A phenylalanine near the end of a target helix, its ring exposed to partners, gives this binding site its character. The target is DegU, a bacterial response regulator that helps control gene expression. Every structure and every verdict on binding here is a model's prediction; no assay has measured any of it.

Target: MKLNVLKIIVIDNDPSFHETYKYYFETYEEYSLVGIYASVKEALLDYDNVLPDIIASEVSMPDGCGIEGIGLFRKKDPEVKIIMISGQSDFGIVKKAFKNMANGYVSKPVGIKSLHHALNAIKYEGATISNDIAKKIIAMFQRKAYASFSERENQIIDYLCQGATYKTIADNLFVTPSTVNFHIQNIYLKLNVNSKSEALSKLREMEYSAHLV
Starting binder: MSEEEKEEKALRELREKLRKAKTQAEIYYALKEYAKKMPDDPLMRALVPVAKRKAEAEERERRRRR

That phenylalanine is the target's Phe141. The starting binder, a minibinder of three helices, covers it with Leu11, Arg15 and Leu18 from helix 1 and Met44 from helix 3. Helix 3 also reaches a second greasy patch around the target's Phe98, while helix 2 rests on the target's Ile138. Mutations are always in the binder. The parent is the best design so far, and it changes only when a variant is predicted to be better.

Q: In helix 3 of the binder, Leu43 packs against target Phe98, and Ala46 sits on Phe98, Thr128 and Ile129. Would the L43I + A46Q variant bind the target better or worse than the parent?

A: Far worse, by prediction, so the parent stays. The model finds no reliable placement for the variant, leaving no new contacts to read. Gln is larger and more polar than Ala, which may suit this greasy spot poorly, but the two mutations are not separated.

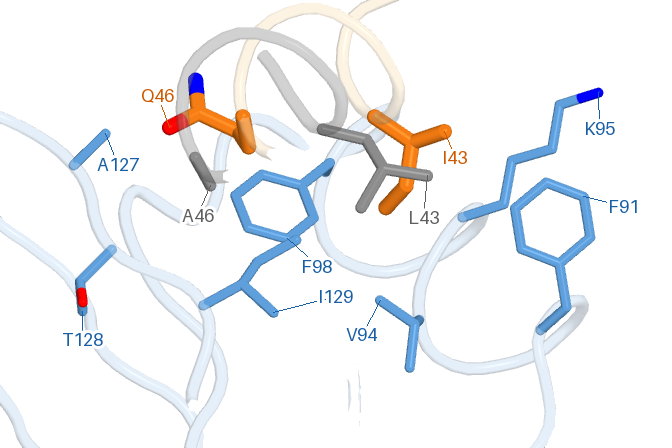
Close-up of L43I + A46Q, with the old side chains gray, the new ones orange and target residues including Phe98, Thr128 and Ile129 blue. These views use one predicted model apiece and draw its polar contacts as dashes; some don't hold up in repeat predictions, and the text doesn't count them.

Q: Leu11 and Arg15, both in helix 1, pack on target Phe141. Is the L11W + R15E variant predicted to be the better binder here?

A: No, predicted worse; the parent stays. Trp11 still covers Phe141, but Glu15 touches Ala145 instead, and the whole binder shifts. Glu is shorter than Arg and opposite in charge, which may explain the lost grip on Phe141, though Trp11 could share the blame.

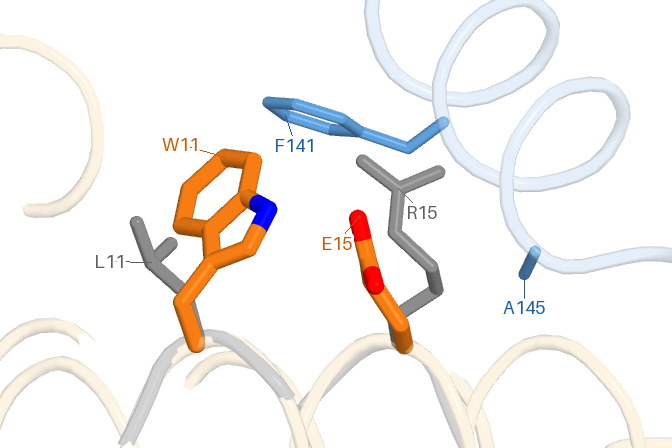
Close-up of L11W + R15E, the old binder laid onto the new pose, with target Phe141 and Ala145.

Q: Arg19 in helix 1 lightly touches target Gln142 and Lys144; Leu43 packs on Phe98, and Ala46 on Phe98, Thr128 and Ile129. Is predicted binding preserved, improved or reduced following R19D + L43I + A46G?

A: Reduced, and the parent stays. Ile43 keeps Phe98 and adds Ile137, and Leu14, Leu18 and Leu47 pick up contacts elsewhere. Gly46, however, only grazes Ala127 and Ile129. Having no side chain, Gly probably covers too little here, but three mutations came together.

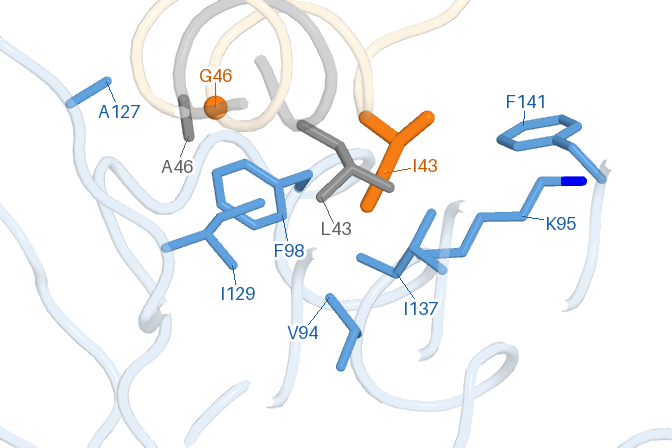
Close-up of L43I + A46G, with target residues including Phe98, Ala127, Ile129 and Ile137.

Q: Pro42, at the start of helix 3, packs on target Phe98, and Leu47, farther along, on Ala134. Would the P42D + L47F variant bind better or worse than the parent?

A: Far worse, the model expects, and the parent stays. No trustworthy pose emerges, so the contacts cannot say why. A charged Asp is a doubtful partner for Phe98's ring, but Phe47 may be equally at fault.

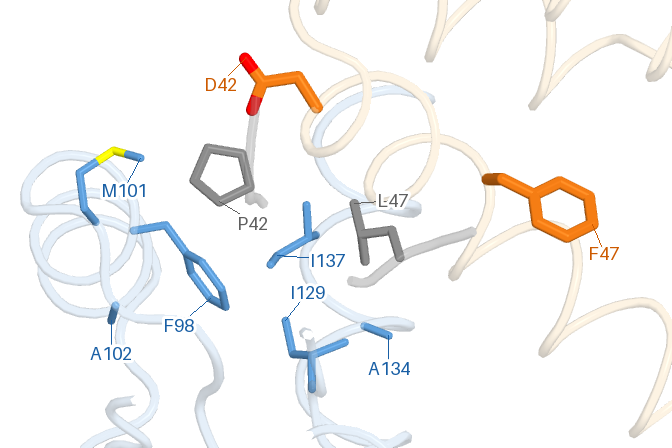
Close-up of P42D + L47F, the variant laid onto the parent's pose, with target residues including Phe98, Met101 and Ala134.

Q: Leu31 in helix 2 packs on target Ile138. In helix 3, Arg45 brushes Glu125, Gly126 and Ala127, while Leu47 packs on Ala134. Is the L31I + R45T + L47N variant predicted to be the better binder?

A: No, predicted far worse; the parent stays. Again the model cannot place the binder with any certainty. Polar Asn in place of greasy Leu47 is a plausible cause, but nothing isolates it.

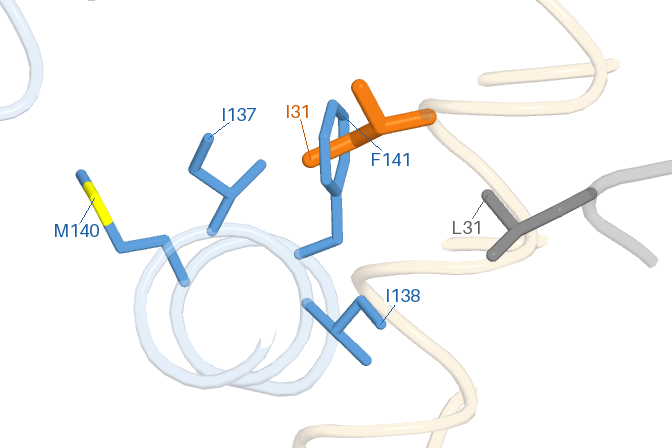
Close-up of L31I, the variant laid onto the parent's pose, with target Ile137, Ile138, Met140 and Phe141.

Q: Ala46 packs on target Phe98, Thr128 and Ile129, and Pro49, one helical turn on, lightly touches Glu125. Is predicted binding preserved, improved or reduced following A46S + P49N?

A: Reduced; the parent stays. Ser46 hydrogen-bonds to the backbone of Thr128 and still packs on Thr128 and Ile129, but it loses Phe98. Asn49 merely grazes Glu125, and Met44 comes off Phe141. The new hydrogen bond probably does not repay the lost greasy contact.

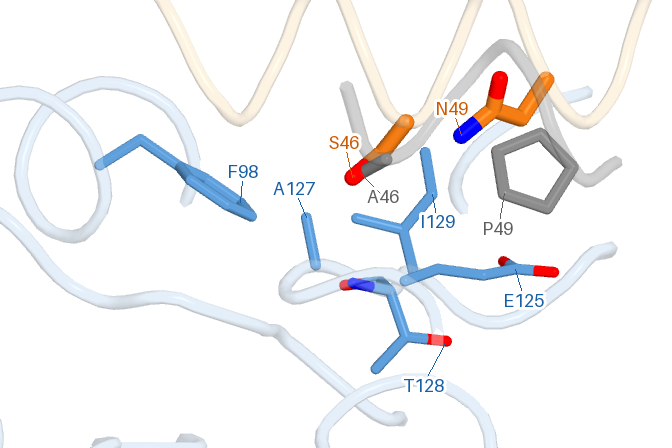
Close-up of A46S + P49N, with target residues including Phe98, Glu125, Thr128 and Ile129.

Q: Ala51 and Arg53, late in helix 3, have no steady contact with the target. Would the A51F + R53Q variant bind better or worse than the parent?

A: Better, by prediction, so both mutations are carried forward. Phe51 packs on Ala134 and Ile138, while Gln53 still touches nothing steadily. The binder shifts, Leu43 gains Phe91, and Lys54 hydrogen-bonds to Asn131. The likely reason is the greasy surface that Phe51 buries, though R53Q is not tested alone.

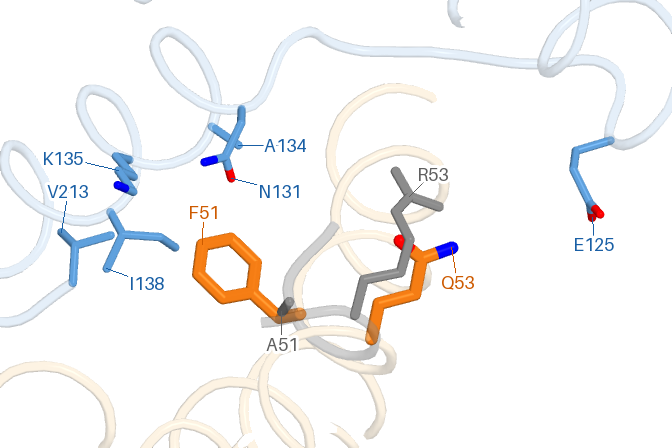
Close-up of A51F + R53Q, with target residues including Asn131, Ala134 and Ile138.

Q: Ile27 in helix 2 packs on target Ile138, and Pro42 on Phe98; Pro49 now has no steady contact. Is the I27K + P42R + P49R variant predicted to be the better binder?

A: Yes, predicted better, and all three mutations are kept. Lys27 stays on Ile138, Arg42 spans Phe98 and Met101, and Arg49 packs on Glu125. Elsewhere, Arg15 hydrogen-bonds to the backbone of Met140 and Asp41 forms a salt bridge with Lys95, while Leu47 loses Ile137. Arg49's charge, opposite to Glu125's, may help, but the three are not separated.

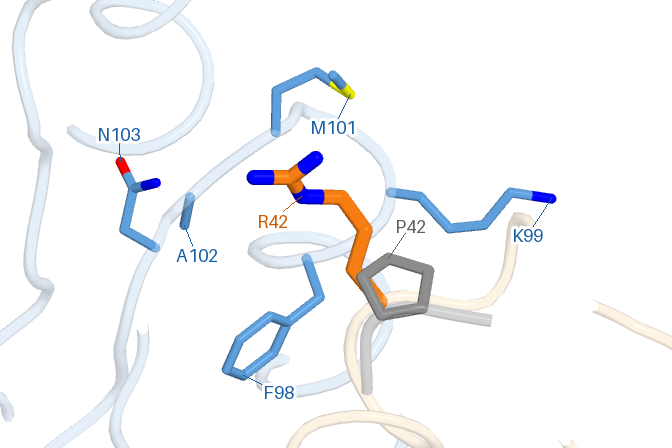
Close-up of P42R, with target residues including Phe98, Met101 and Ala102.

Q: Arg15 now hydrogen-bonds to the backbone of target Met140, packs on Phe141 and Ala145, and pairs with Glu151. Leu43 packs on Phe91, Lys95, Phe98 and Ile137. Is predicted binding preserved, improved or reduced following R15Y + L43Y?

A: Strongly reduced; the parent stays. Tyr15 keeps Phe141 and Ala145 but loses both the hydrogen bond and the salt bridge. Tyr43 trades Lys95 for Ile129, the binder shifts, and Asp41 lets go of Lys95. Tyr lacks the positive charge that Glu151 attracts, a likely part of the loss.

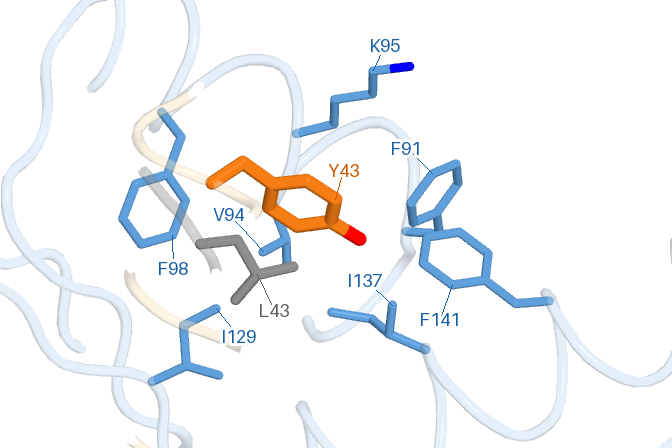
Close-up of L43Y, with target residues including Phe91, Lys95, Phe98 and Ile137.

Q: Leu18 in helix 1 packs on target Ile138 and Phe141, and its backbone hydrogen-bonds to Gln142. Arg49 packs on Glu125. Would the L18Y + R49L variant bind better or worse than the parent?

A: Far worse, the model predicts, and the parent stays. Tyr18 keeps only Ile138. Leu49 touches Glu125 and Ala127 but has no charge to offer Glu125. The binder shifts, and Arg15 loses its bond to Met140. Bulkier Tyr may fit badly beside Phe141; which mutation costs more is unknown.

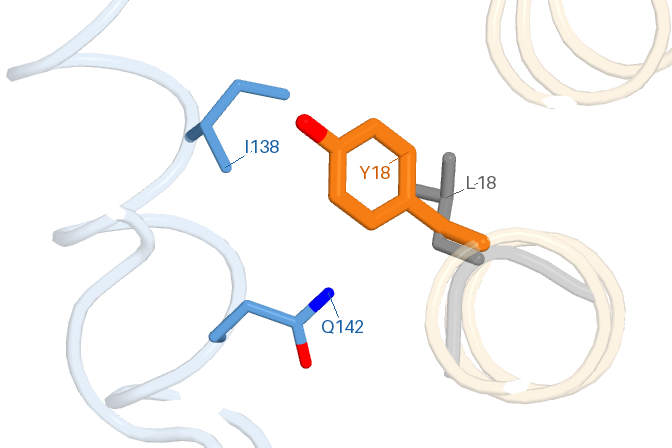
Close-up of L18Y, the old binder laid onto the new pose, with target Ile138 and Gln142.

Q: Met44 in helix 3 packs on target Phe141, and Ala46 on Phe98 and Ile129. Is the M44F + A46V variant predicted to be the better binder?

A: Yes, predicted better, and both mutations are carried forward. Phe44 reaches Phe91 as well as Phe141, Val46 covers Phe98, Thr128 and Ile129, and Glu8 now packs on Ser150. Both new side chains probably bury more greasy surface, though their shares are unknown.

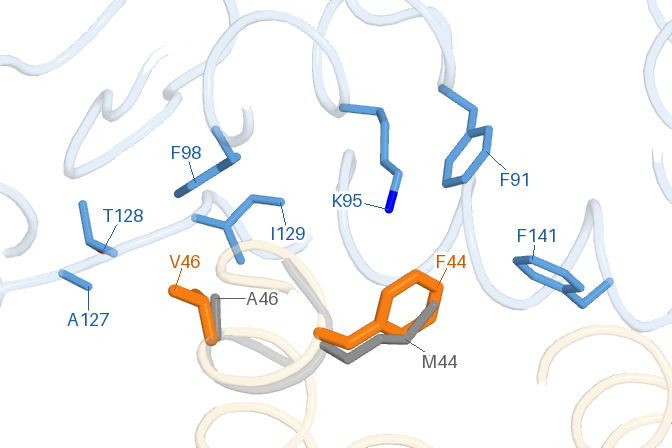
Close-up of M44F + A46V, with target residues including Phe91, Phe98, Ile129 and Phe141.

Q: Leu31 packs on target Ile138, and Leu43 on Phe91, Val94, Lys95, Phe98 and Ile137. Is predicted binding preserved, improved or reduced following L31M + L43M?

A: Strongly reduced; the parent stays. Yet both Met residues keep their predecessors' contacts, and Arg42 gains a hydrogen bond to the backbone of Ala102. Arg15 loses Met140 and Phe44 loses Phe91, but these contacts do not fully explain so large a drop.

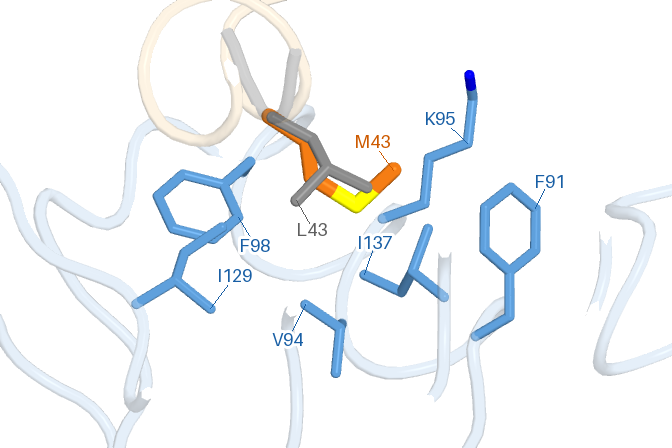
Close-up of L43M, with target residues including Phe91, Val94, Phe98 and Ile137.

Q: Leu18 packs on target Ile138 and Phe141, with its backbone bonded to Gln142. Arg49 packs on Glu125, pairs with its charge and hydrogen-bonds to its backbone. Would the L18T + R49M variant bind better or worse than the parent?

A: Worse, by prediction; the parent stays. Thr18 keeps the backbone bond and adds a side-chain hydrogen bond to the backbone of Phe141, but no longer packs on Ile138 or Phe141. Met49 only grazes Glu125 and Ala127. Lost greasy cover and lost charge pairing are both plausible causes.

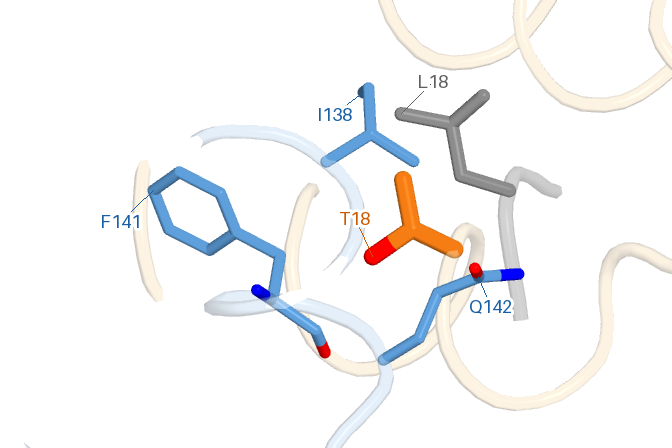
Close-up of L18T, with target Ile138, Phe141 and Gln142.

Q: Lys27 packs on target Ile138, and Leu43 on Phe91, Val94, Lys95, Phe98 and Ile137. Is the K27R + L43V variant predicted to be the better binder?

A: No, predicted far worse; the parent stays. Arg27 only skims Ile138 and Gln142. Val43 holds Lys95 and Phe98 but loses Phe91, Val94 and Ile137, probably because it is shorter than Leu. The share owed to K27R is unknown.

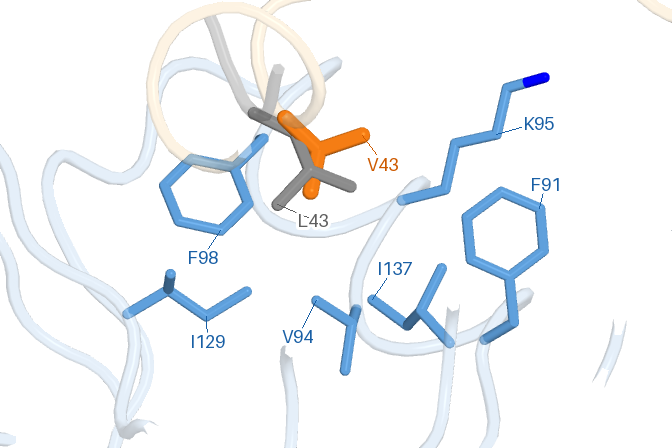
Close-up of L43V, with target residues including Phe91, Val94, Phe98 and Ile137.

Q: Glu8 in helix 1 packs on target Ser150 and Glu151 and hydrogen-bonds to the backbone of Glu151. Arg15 packs on Phe141 and Ala145, pairs with Glu151, and bonds to the backbones of Met140, Phe141 and Arg143. Val46 covers Phe98, Thr128 and Ile129. Is predicted binding preserved, improved or reduced following E8Y + R15F + V46N?

A: Strongly reduced; the parent stays. Tyr8 finds no steady contact, and Phe15 packs on Phe141 and Asn192 without any polar bonds. Asn46 keeps Phe98 and Ile129 and bonds to the backbone of Thr128. The binder shifts. Losing Arg15's charge is a likely contributor, not a proven one.

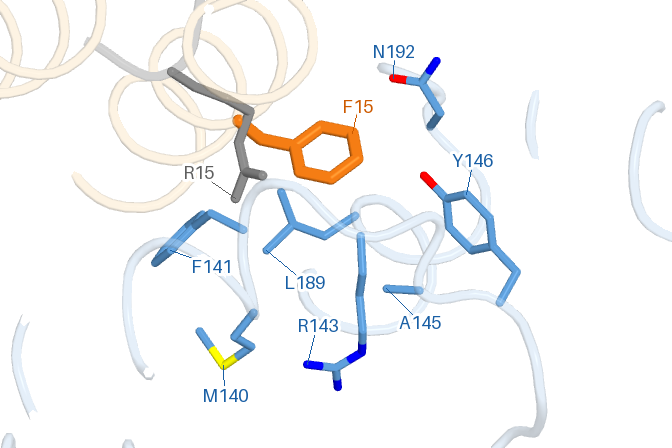
Close-up of R15F, with target residues including Met140, Phe141, Ala145 and Asn192.

Q: Phe44 packs on target Phe91 and Phe141, and Val50 brushes Ile129 and Ala134. Would the F44L + V50T variant bind better or worse than the parent?

A: Far worse, the model expects; the parent stays. Leu44 reaches nothing steadily, while Thr50 packs on Ile129. Glu7's salt bridge with Lys95 also goes. Leu is smaller than Phe and has no ring, which probably leaves the two target phenylalanines poorly covered.

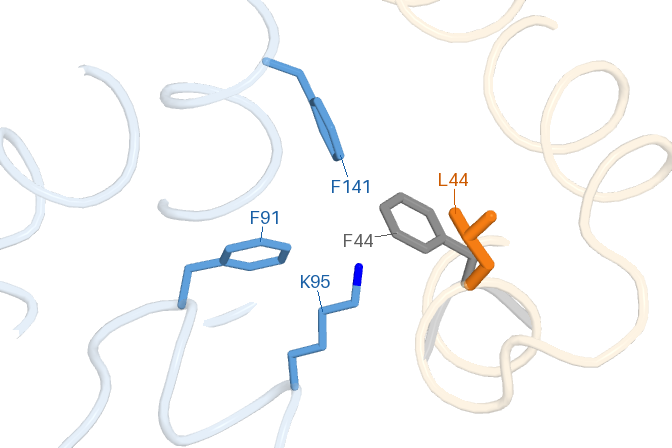
Close-up of F44L, with target Phe91, Lys95 and Phe141.

Q: Arg49 packs on, pairs with and hydrogen-bonds to target Glu125; Phe51 packs on Ala134 and Ile138. Is the R49P + F51L variant predicted to be the better binder?

A: No, predicted far worse; the parent stays. Pro49 makes no steady contact, and Leu51 keeps Ile138 but loses Ala134. Lys27 also leaves Ile138. Pro cannot supply Arg's charge, and Leu is smaller than Phe, so either mutation may contribute.

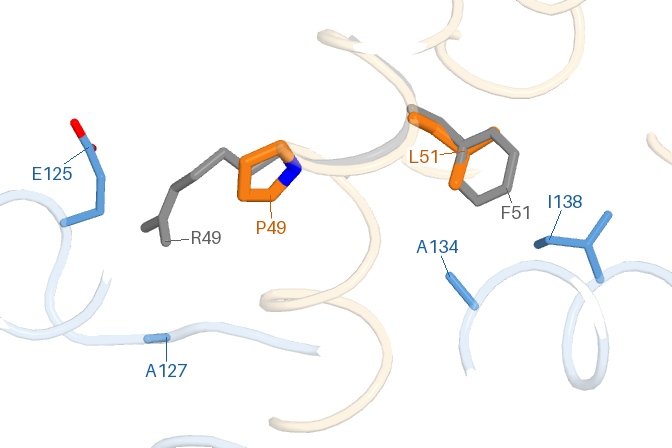
Close-up of R49P + F51L, with target Glu125, Ala127, Ala134 and Ile138.

Q: Arg12 in helix 1 lightly touches target Ala147, Phe149, Ser150 and Glu151; Phe44 packs on Phe91 and Phe141. Is predicted binding preserved, improved or reduced following R12K + F44Y?

A: Reduced; the parent stays. Lys12 grazes only Glu151, and Tyr44 keeps Phe141 but loses Phe91. Tyr's added hydroxyl may be unwelcome in so greasy a spot, though R12K is not ruled out.

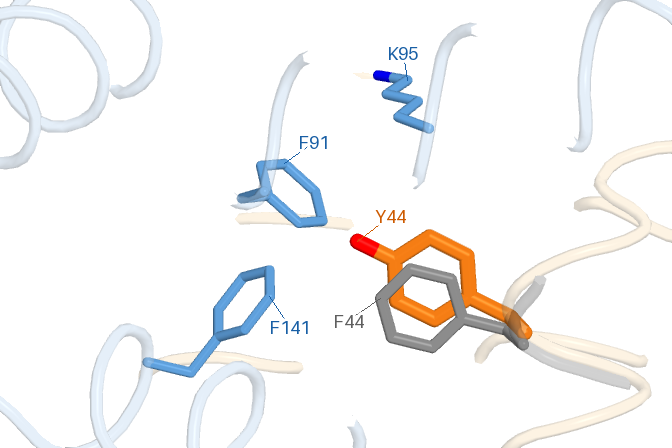
Close-up of F44Y, with target Phe91, Lys95 and Phe141.

The overall best is therefore the M44F + A46V variant, which also carries A51F, R53Q, I27K, P42R and P49R. It is predicted to bind far better than the starting design.

Final binder: MSEEEKEEKALRELREKLRKAKTQAEKYYALKEYAKKMPDDRLFRVLVRVFKQKAEAEERERRRRR

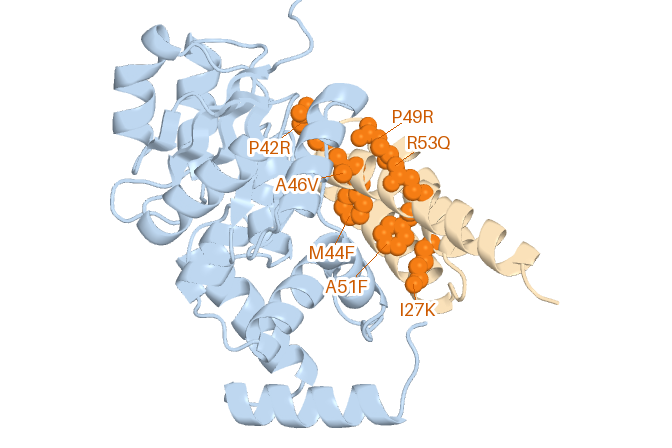
The whole final complex, target pale blue and binder pale orange, with side chains that differ from the start shown as orange spheres.

What does this target want from a binder? The predictions favor a greasy face on helix 3. Leu43 sits among Phe91, Val94, Phe98 and Ile137, and every replacement tried (Ile, Val, Met, Tyr) appears in a losing variant. Position 44 favors Phe, between Phe91 and Phe141, over Leu or Tyr. Position 46 favors compact, greasy Val; Gln, Gly, Ser and Asn all come with losses, even when they add a hydrogen bond. Leu47 and Phe51 serve the patch around Ala134 and Ile138, where polar or smaller substitutes fare poorly.

Around that face, charge matters. Arg49 suits Glu125, and Arg15 suits Glu151 while also covering Phe141; uncharged replacements at either position accompany losses, as does Glu at 15. In helix 1, Leu18 is favored over Tyr or Thr. Arg42 and Lys27 arrive in a winning variant, but their own shares are unknown. Avoid polar side chains against the phenylalanines, and avoid trimming or swapping the greasy residues that already fit. Since nearly every mutation was tried in company, these are leanings, not proofs.